# Fitting a helical minibinder to a cupin barrel

The target was a Cupin 2 conserved barrel domain protein, a member of a family built on a compact β-barrel.

Target sequence: MSIYKVGKADKNGYINVFEGIKRKTLVYGDKTLLTEFILSKDKILPAHKHPEEQTGYLVSGHIMLTIEGEVHDMEPGDSWSIPGDAEHGAEIREDSVALEVFSPVREDYIV

Starting binder, 65 residues: SDEEEFRELAKLLKDFSNKTSRKLLAKYKRELKAKGGKSDKLKMKIKLVKEQLQRNKEEEERKNN

Computed backbone of the complex, before any changes:
Amino acid sequence: MSIYKVGKADKNGYINVFEGIKRKTLVYGDKTLLTEFILSKDKILPAHKHPEEQTGYLVSGHIMLTIEGEVHDMEPGDSWSIPGDAEHGAEIREDSVALEVFSPVREDYIV
Amino acid sequence: SDEEEFRELAKLLKDFSNKTSRKLLAKYKRELKAKGGKSDKLKMKIKLVKEQLQRNKEEEERKNN
């Protein structure tokens, strides 16, 4: 029998990750973890990398996403897939909301 | 809380290259100087970045031997 989970929207559980960057783990299973990021205008998420592959979607706002030194102008509805260990960062042009799926599950994002 | 903020910074620092970490360190040092050296919060952030850079150096030395 498979174990499944349902995440319900609420205002709780957001963690300040970095200056003007909040995240919340919405739901996760054995192989994927879904996270929401709240990104404040004029902030920068510095270049970083991690082993987990990251697939994202911009719900609202405007960000300049850098992947391995290449800058991409992302608008609502745009998406990206960043391989594990690829360096990436972001400059936030407007207050933004992004969804990010990680695979494998980021254990440090589980409460 | 400040404790949560420090914990999250420590986690993120593990994902930074040394170049990224050194840029962040320089930023925090400038901010501390602008406050006349009077910010326990910035002092702790600086400490965290320095400790991570030292751990990275030690790890690199182990891999090269």

The site on the target combined strand residues (I15 to F18, R23 and L45), loop residues (P46 to H50, E87 and R106) and the helical D108. The binder faced it mainly with its first two helices and the loop between them.

A script chose the mutations, and each mutant was compared with the parent sequence, meaning the best design up to that point. All structures and binding effects here were computed, and none was measured in an experiment.

## The connecting loop and its flanking helices

The first mutation was F16M, in the binder's loop, where phenylalanine had rested against target P46 and H48. The predicted verdict was improved binding, and the mutant became the parent sequence. Methionine kept only the P46 contact. Binder E4 gained a hydrogen bond to the backbone of target N16, while binder T20 lost one to target A47. This exchange did not clearly explain the gain.

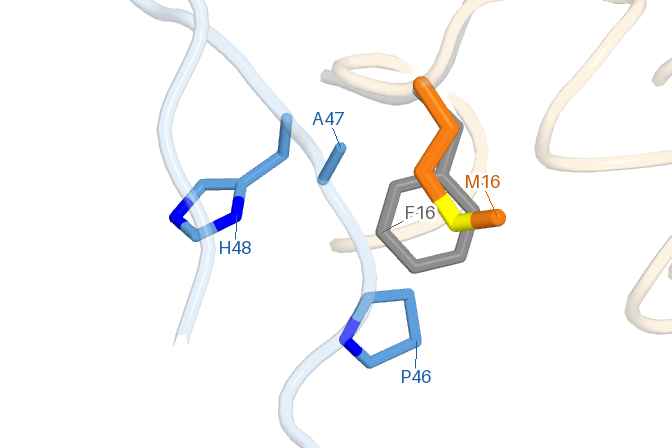
F16M beside target P46, A47 and H48, with the old side chain gray, the new one orange and target residues blue. Here and below, any dashes link polar atoms that lie close in one sampled model; the description keeps to bonds found in a majority of the models.

E4D and L12A changed helix 1, where E4 had touched target I15 and N16, and L12 had sat against target F18, P46 and H48. Predicted binding deteriorated sharply versus the parent sequence, and no reliable bound structure emerged. Alanine may have left a hydrophobic patch uncovered, though the two mutations were not separated.

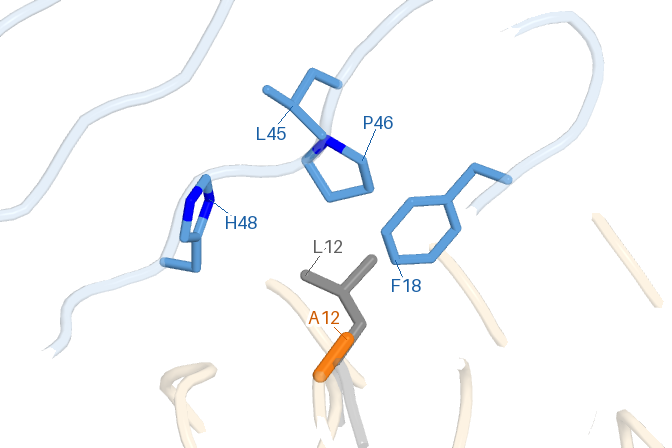
L12A with target F18, L45, P46 and H48.

K11M removed a helix 1 positive charge near target R23, while L24R replaced a helix 2 leucine lying against target F18. This mutant was expected to bind far less tightly and could not be placed with confidence. Putting a charge against an aromatic ring perhaps cost more than any relief of repulsion returned.

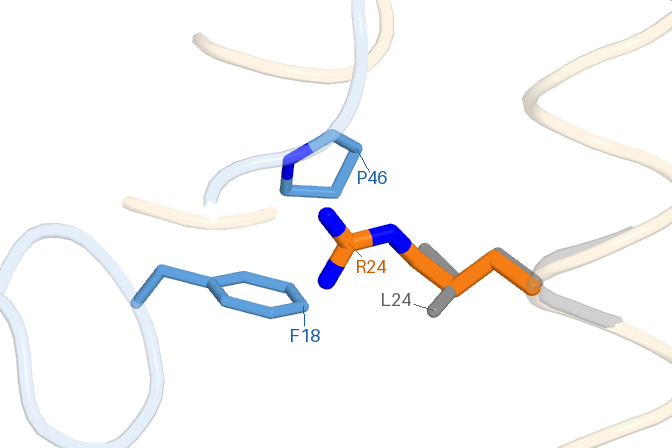
L24R, overlaid on the parent's pose, near target F18 and P46.

## Along the target strand

E4L and E5W replaced two glutamates early in helix 1. E4 had contacted target I15 and the N16 backbone, while E5 had only grazed N16. Following these mutations, the modelled complex showed essentially unchanged binding, so the parent sequence stayed. W5 reached target F18 and E19, but L4 found no stable partner and binder E8 lost target N16. Gains and losses may have cancelled.

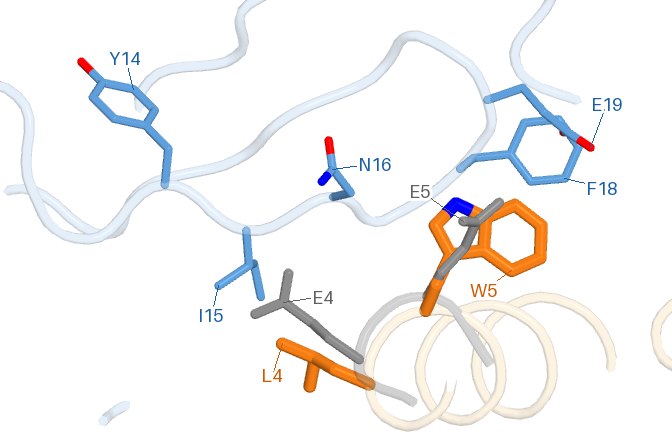
E4L and E5W along target I15, N16, F18 and E19.

E8M came with L24W. In helix 1, E8 had lain across target I15, N16 and V17 and formed a salt bridge with R23, while L24 had touched target F18. The computed verdict was worse binding. W24 added target I44 and P46, but M8 kept only V17, and binder E4 lost its hydrogen bond. The extra aromatic surface possibly failed to repay what the glutamate had supplied.

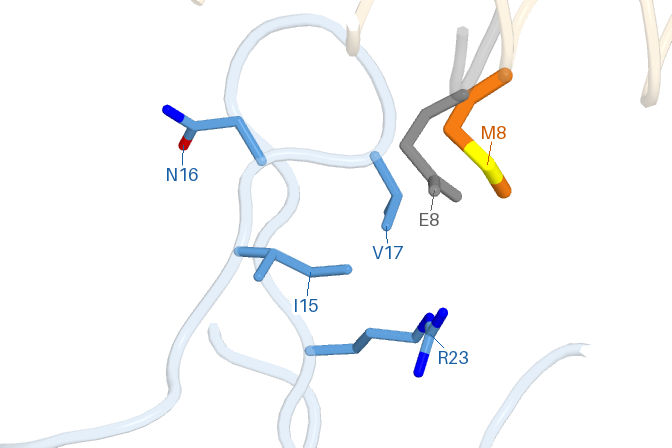
E8M facing target I15, N16, V17 and R23.

## Helix 1, between target loop and strand

D15Q altered the end of helix 1, where aspartate had leaned on target K49 and shared a backbone hydrogen bond with it. It came with Q52E, at a helix 3 position without lasting target contact. Predicted binding improved, and both mutations were carried forward. Q15 kept just the backbone bond, and E52 stayed unengaged. Removing a negative charge near target D108 might have helped, but neither mutation was tested alone.

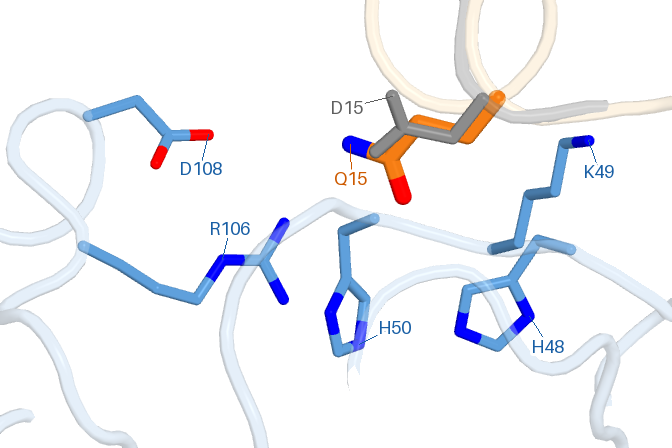
D15Q among target H48, K49, R106 and D108.

E4N and L12N put asparagines where E4 had met target I15 and L12 had covered target F18, P46 and H48. The mutant was expected to bind much less tightly, and its position on the target was uncertain. A small polar amide was plausibly a poor match for those rings.

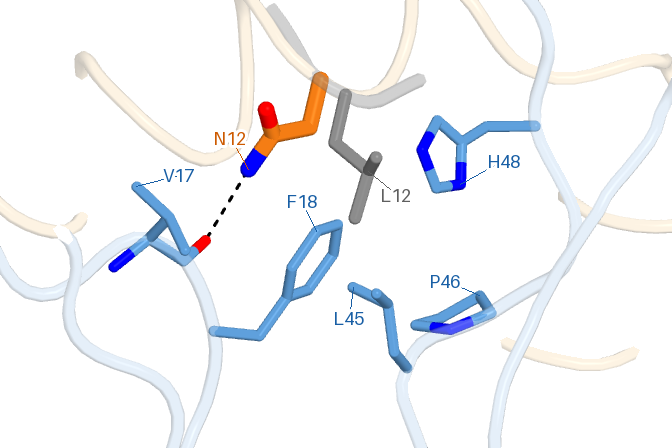
L12N with target F18, L45, P46 and H48.

Q15L replaced the glutamine whose backbone bonded to target K49. Following this mutation, the modelled complex showed about the same binding, and glutamine was retained. Leucine preserved the bond and added contact with target H48. A bond between backbones needs no particular side chain, which probably explained the tolerance.

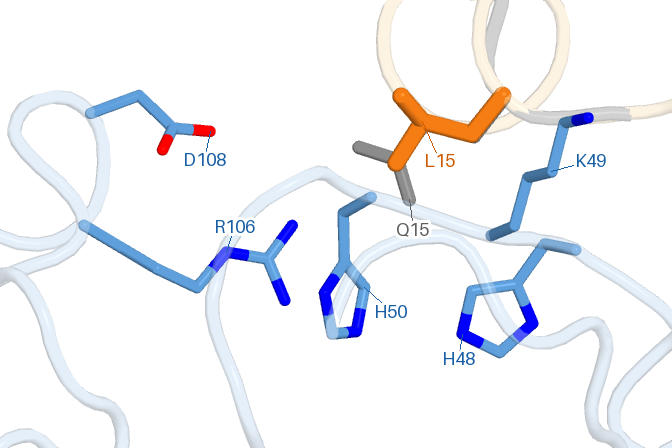
Q15L near target H48, K49 and H50.

E8D shortened the side chain spanning target I15, N16 and V17, and K45F replaced a helix 3 lysine paired with target E19. The predicted verdict was far worse binding. D8 touched only N16, F45 had no steady partner, and binder K27 also lost its salt bridge to target E19. Either the reduced packing or the lost charge pairs could have been responsible.

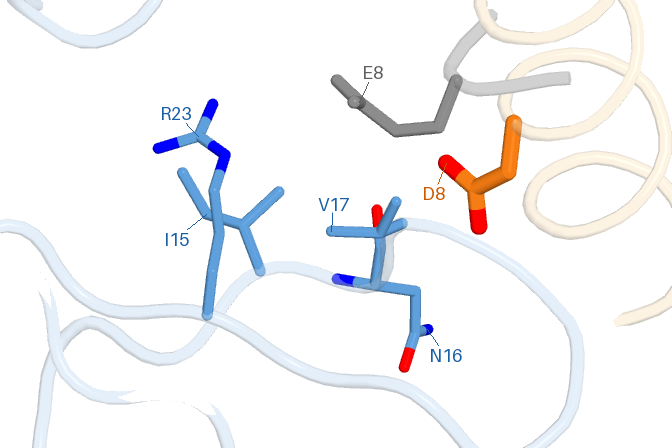
E8D beside target I15, N16, V17 and R23.

Q15W and M16W changed the neighbours that had bonded to target K49 and touched target P46, respectively. Computed binding deteriorated greatly, leaving no trustworthy arrangement of the complex. Two adjacent tryptophans may have been too bulky for this close approach to the target loop.

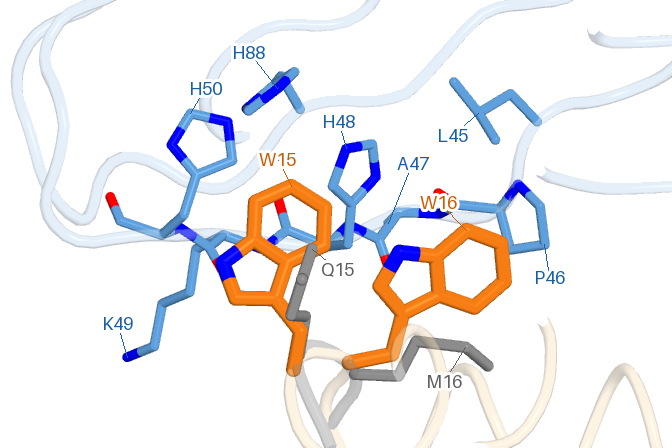
Q15W and M16W, overlaid on the parent's pose, along target L45 to H50.

Next came E8D by itself, again at the position spanning target I15, N16 and V17. Taken alone, it was predicted to bind far less tightly than the parent sequence. Aspartate held N16 and V17 but lost I15. Since the charge was unchanged, reach seemed to be the issue, and the earlier drop had not required K45F.

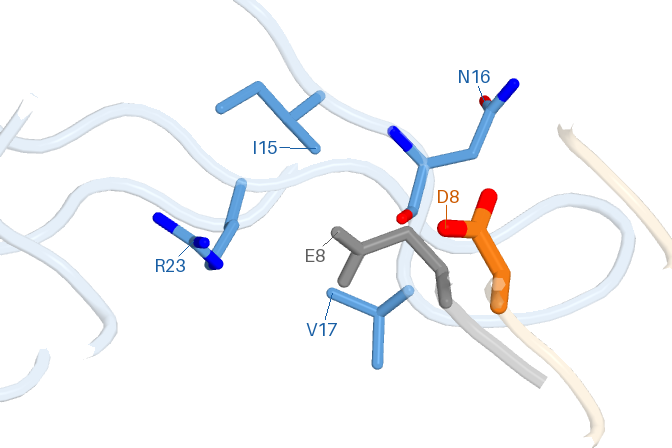
E8D as a single mutation, with target I15, N16, V17 and R23.

E4D and L9I changed helix 1 residues that had rested on target I15 and F18, respectively. Afterwards the modelled complex showed roughly unchanged binding, and neither was kept. D4 made no lasting contact, and I9 only brushed target V17, F18 and E19. This tolerance suggested that L12A had done the damage when paired with E4D earlier.

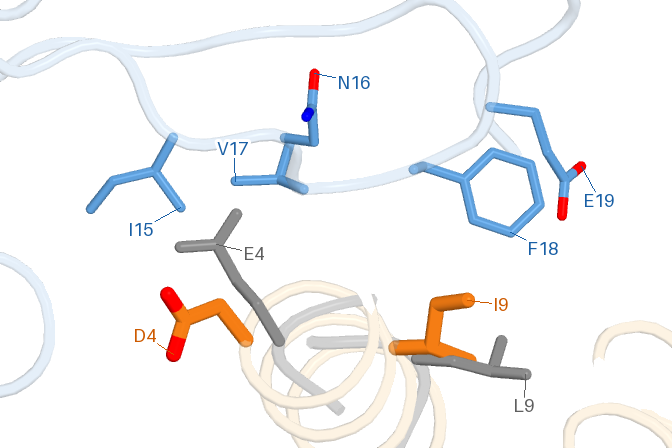
E4D and L9I along target I15 to E19.

Q15P changed the residue bonded to the backbone of target K49, while E52Q restored glutamine at a position with no steady contact. The computed verdict was much worse binding, with no dependable bound structure. Proline lacks a backbone NH and distorts helices, making it the likelier cause, although the reversal at binder position 52 could have contributed.

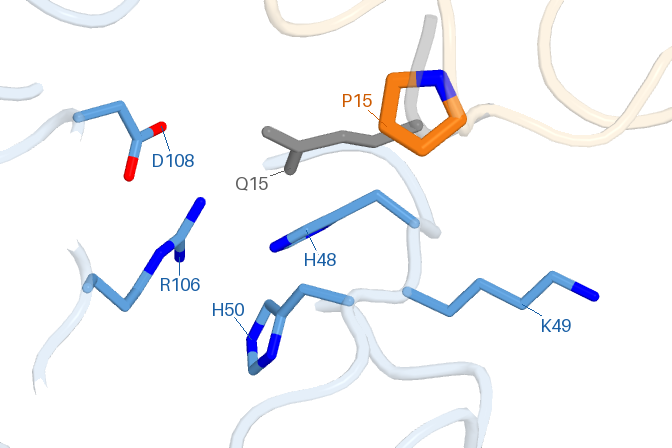
Q15P near target H48, K49 and H50.

L12Q changed only the leucine covering target F18, P46 and H48. Predicted binding deteriorated steeply, and the binder could not be placed reliably. Alanine, asparagine and glutamine had now all appeared in heavy losses, suggesting that this position needed substantial nonpolar surface.

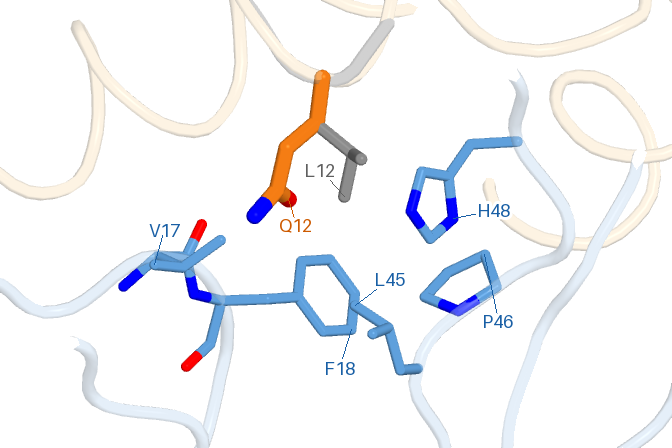
L12Q, overlaid on the parent's pose, with target F18, P46 and H48.

L12F changed the same leucine, alongside E5D at a glutamate close to the like-charged target E19. This mutant was expected to bind more tightly, and it became the parent sequence. F12 kept leucine's partners and added target V17 and L45, while D5 touched and hydrogen-bonded to target N16. Binder Q15 gained a hydrogen bond to target R106, and binder E8 lost target V17. The ring probably filled the hydrophobic patch more fully, but D5 may have shared the credit.

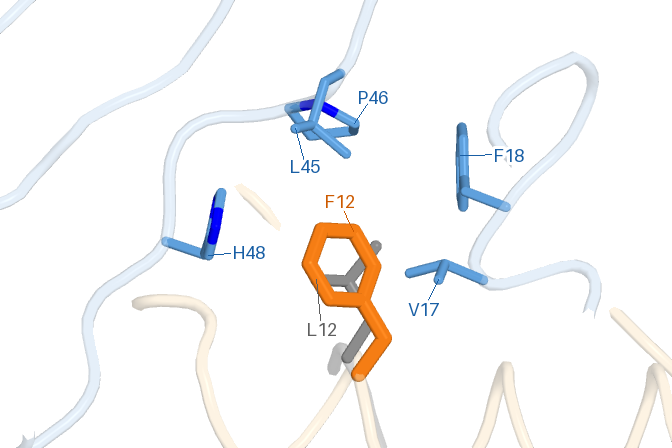
L12F among target V17, F18, L45, P46 and H48.

## Helix 2 and the neighbouring helix 1 face

K27R replaced a helix 2 lysine that had only skimmed target E19. Following the mutation, the modelled complex showed much the same binding, so lysine stayed. Arginine did form a salt bridge with E19, but surface charge pairs compete with water, which may have left little net benefit.

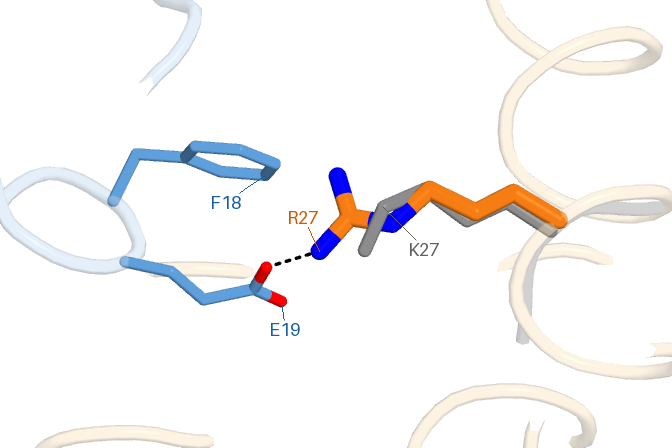
K27R beside target F18 and E19.

E8N and F12L returned to helix 1. E8 had touched target I15 and N16 and paired with R23, while F12 had covered the patch around target F18 and L45. The predicted verdict was worse binding. N8 touched N16 and bonded to its backbone but lost I15 and R23, and L12 reached only F18 and H48. Both changes plausibly cost something.

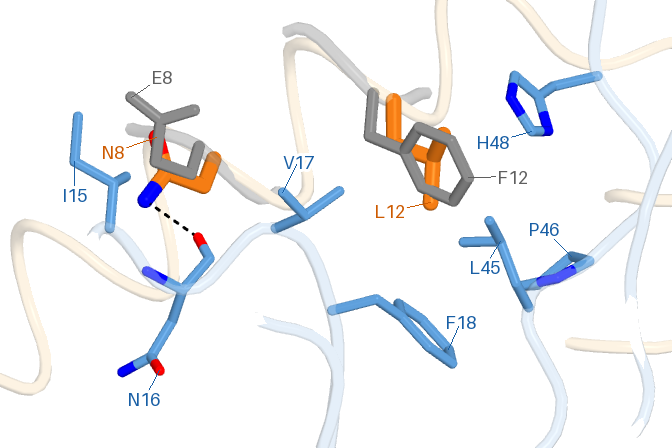
E8N and F12L with target I15, N16, F18, L45 and H48.

T20V and S21L changed helix 2, where T20 had lightly touched target P46, A47 and E87 and S21 had no regular partner. Computed binding improved over the parent sequence, and both were kept. V20 made the same glancing contacts, L21 remained unengaged, and binder E8 lost target N16. The contacts did not explain the gain, though leucine's preference for helices offered one possibility.

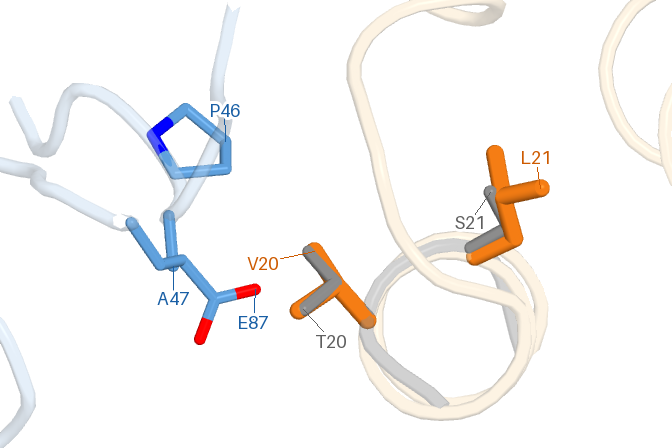
T20V and S21L near target P46, A47 and E87.

M16S replaced the loop methionine resting on target P46, and Y28E replaced a helix 2 tyrosine that had grazed target F18. The mutant was expected to bind less tightly. S16 hydrogen-bonded to the backbone of target A47, and E28 made no stable contact. Binder Q15 gained target H48, and binder K45 paired with target E19. These additions perhaps could not make up for lost nonpolar contact.

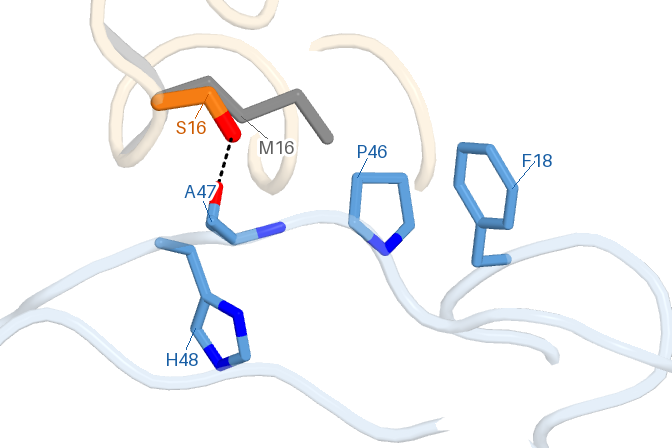
M16S with target F18, P46, A47 and H48.

## The whole interface

The best design was the T20V and S21L mutant, which also inherited F16M, D15Q, Q52E, E5D and L12F. It was predicted to bind far better than the starting binder, with a confidently modelled interface.

Final sequence: SDEEDFRELAKFLKQMSNKVLRKLLAKYKRELKAKGGKSDKLKMKIKLVKEELQRNKEEEERKNN

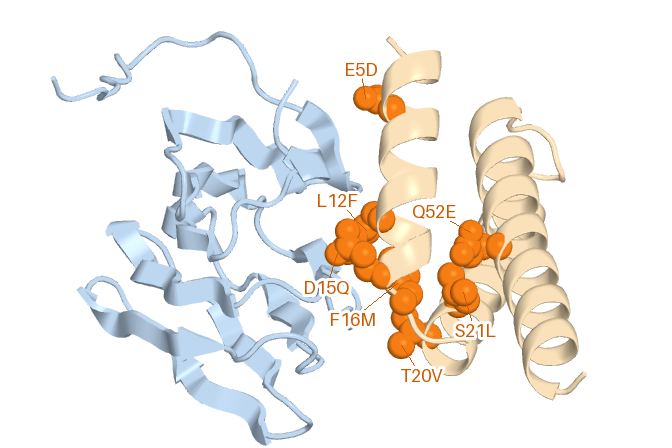
The final complex, with the target pale blue, the binder pale orange and side chains that differ from the start as orange spheres.

The predictions favored a large hydrophobic side chain at binder position 12, where phenylalanine covered target V17, F18, L45, P46 and H48. Around it, binder L9 and L24 lay against target F18, and binder M16 against target P46. They also favored glutamate at position 8, long enough to reach target I15 and pair with R23. Binder D5 added a hydrogen bond to target N16, while position 15 held target K49 through its backbone and accepted either glutamine or leucine.

The clearest things to avoid were a small or polar residue at binder position 12 and a shortened side chain at 8. Paired mutations also cautioned against proline at 15, tryptophans at both 15 and 16, serine at 16 and arginine at 24. Extra contacts around target E19 brought no predicted gain.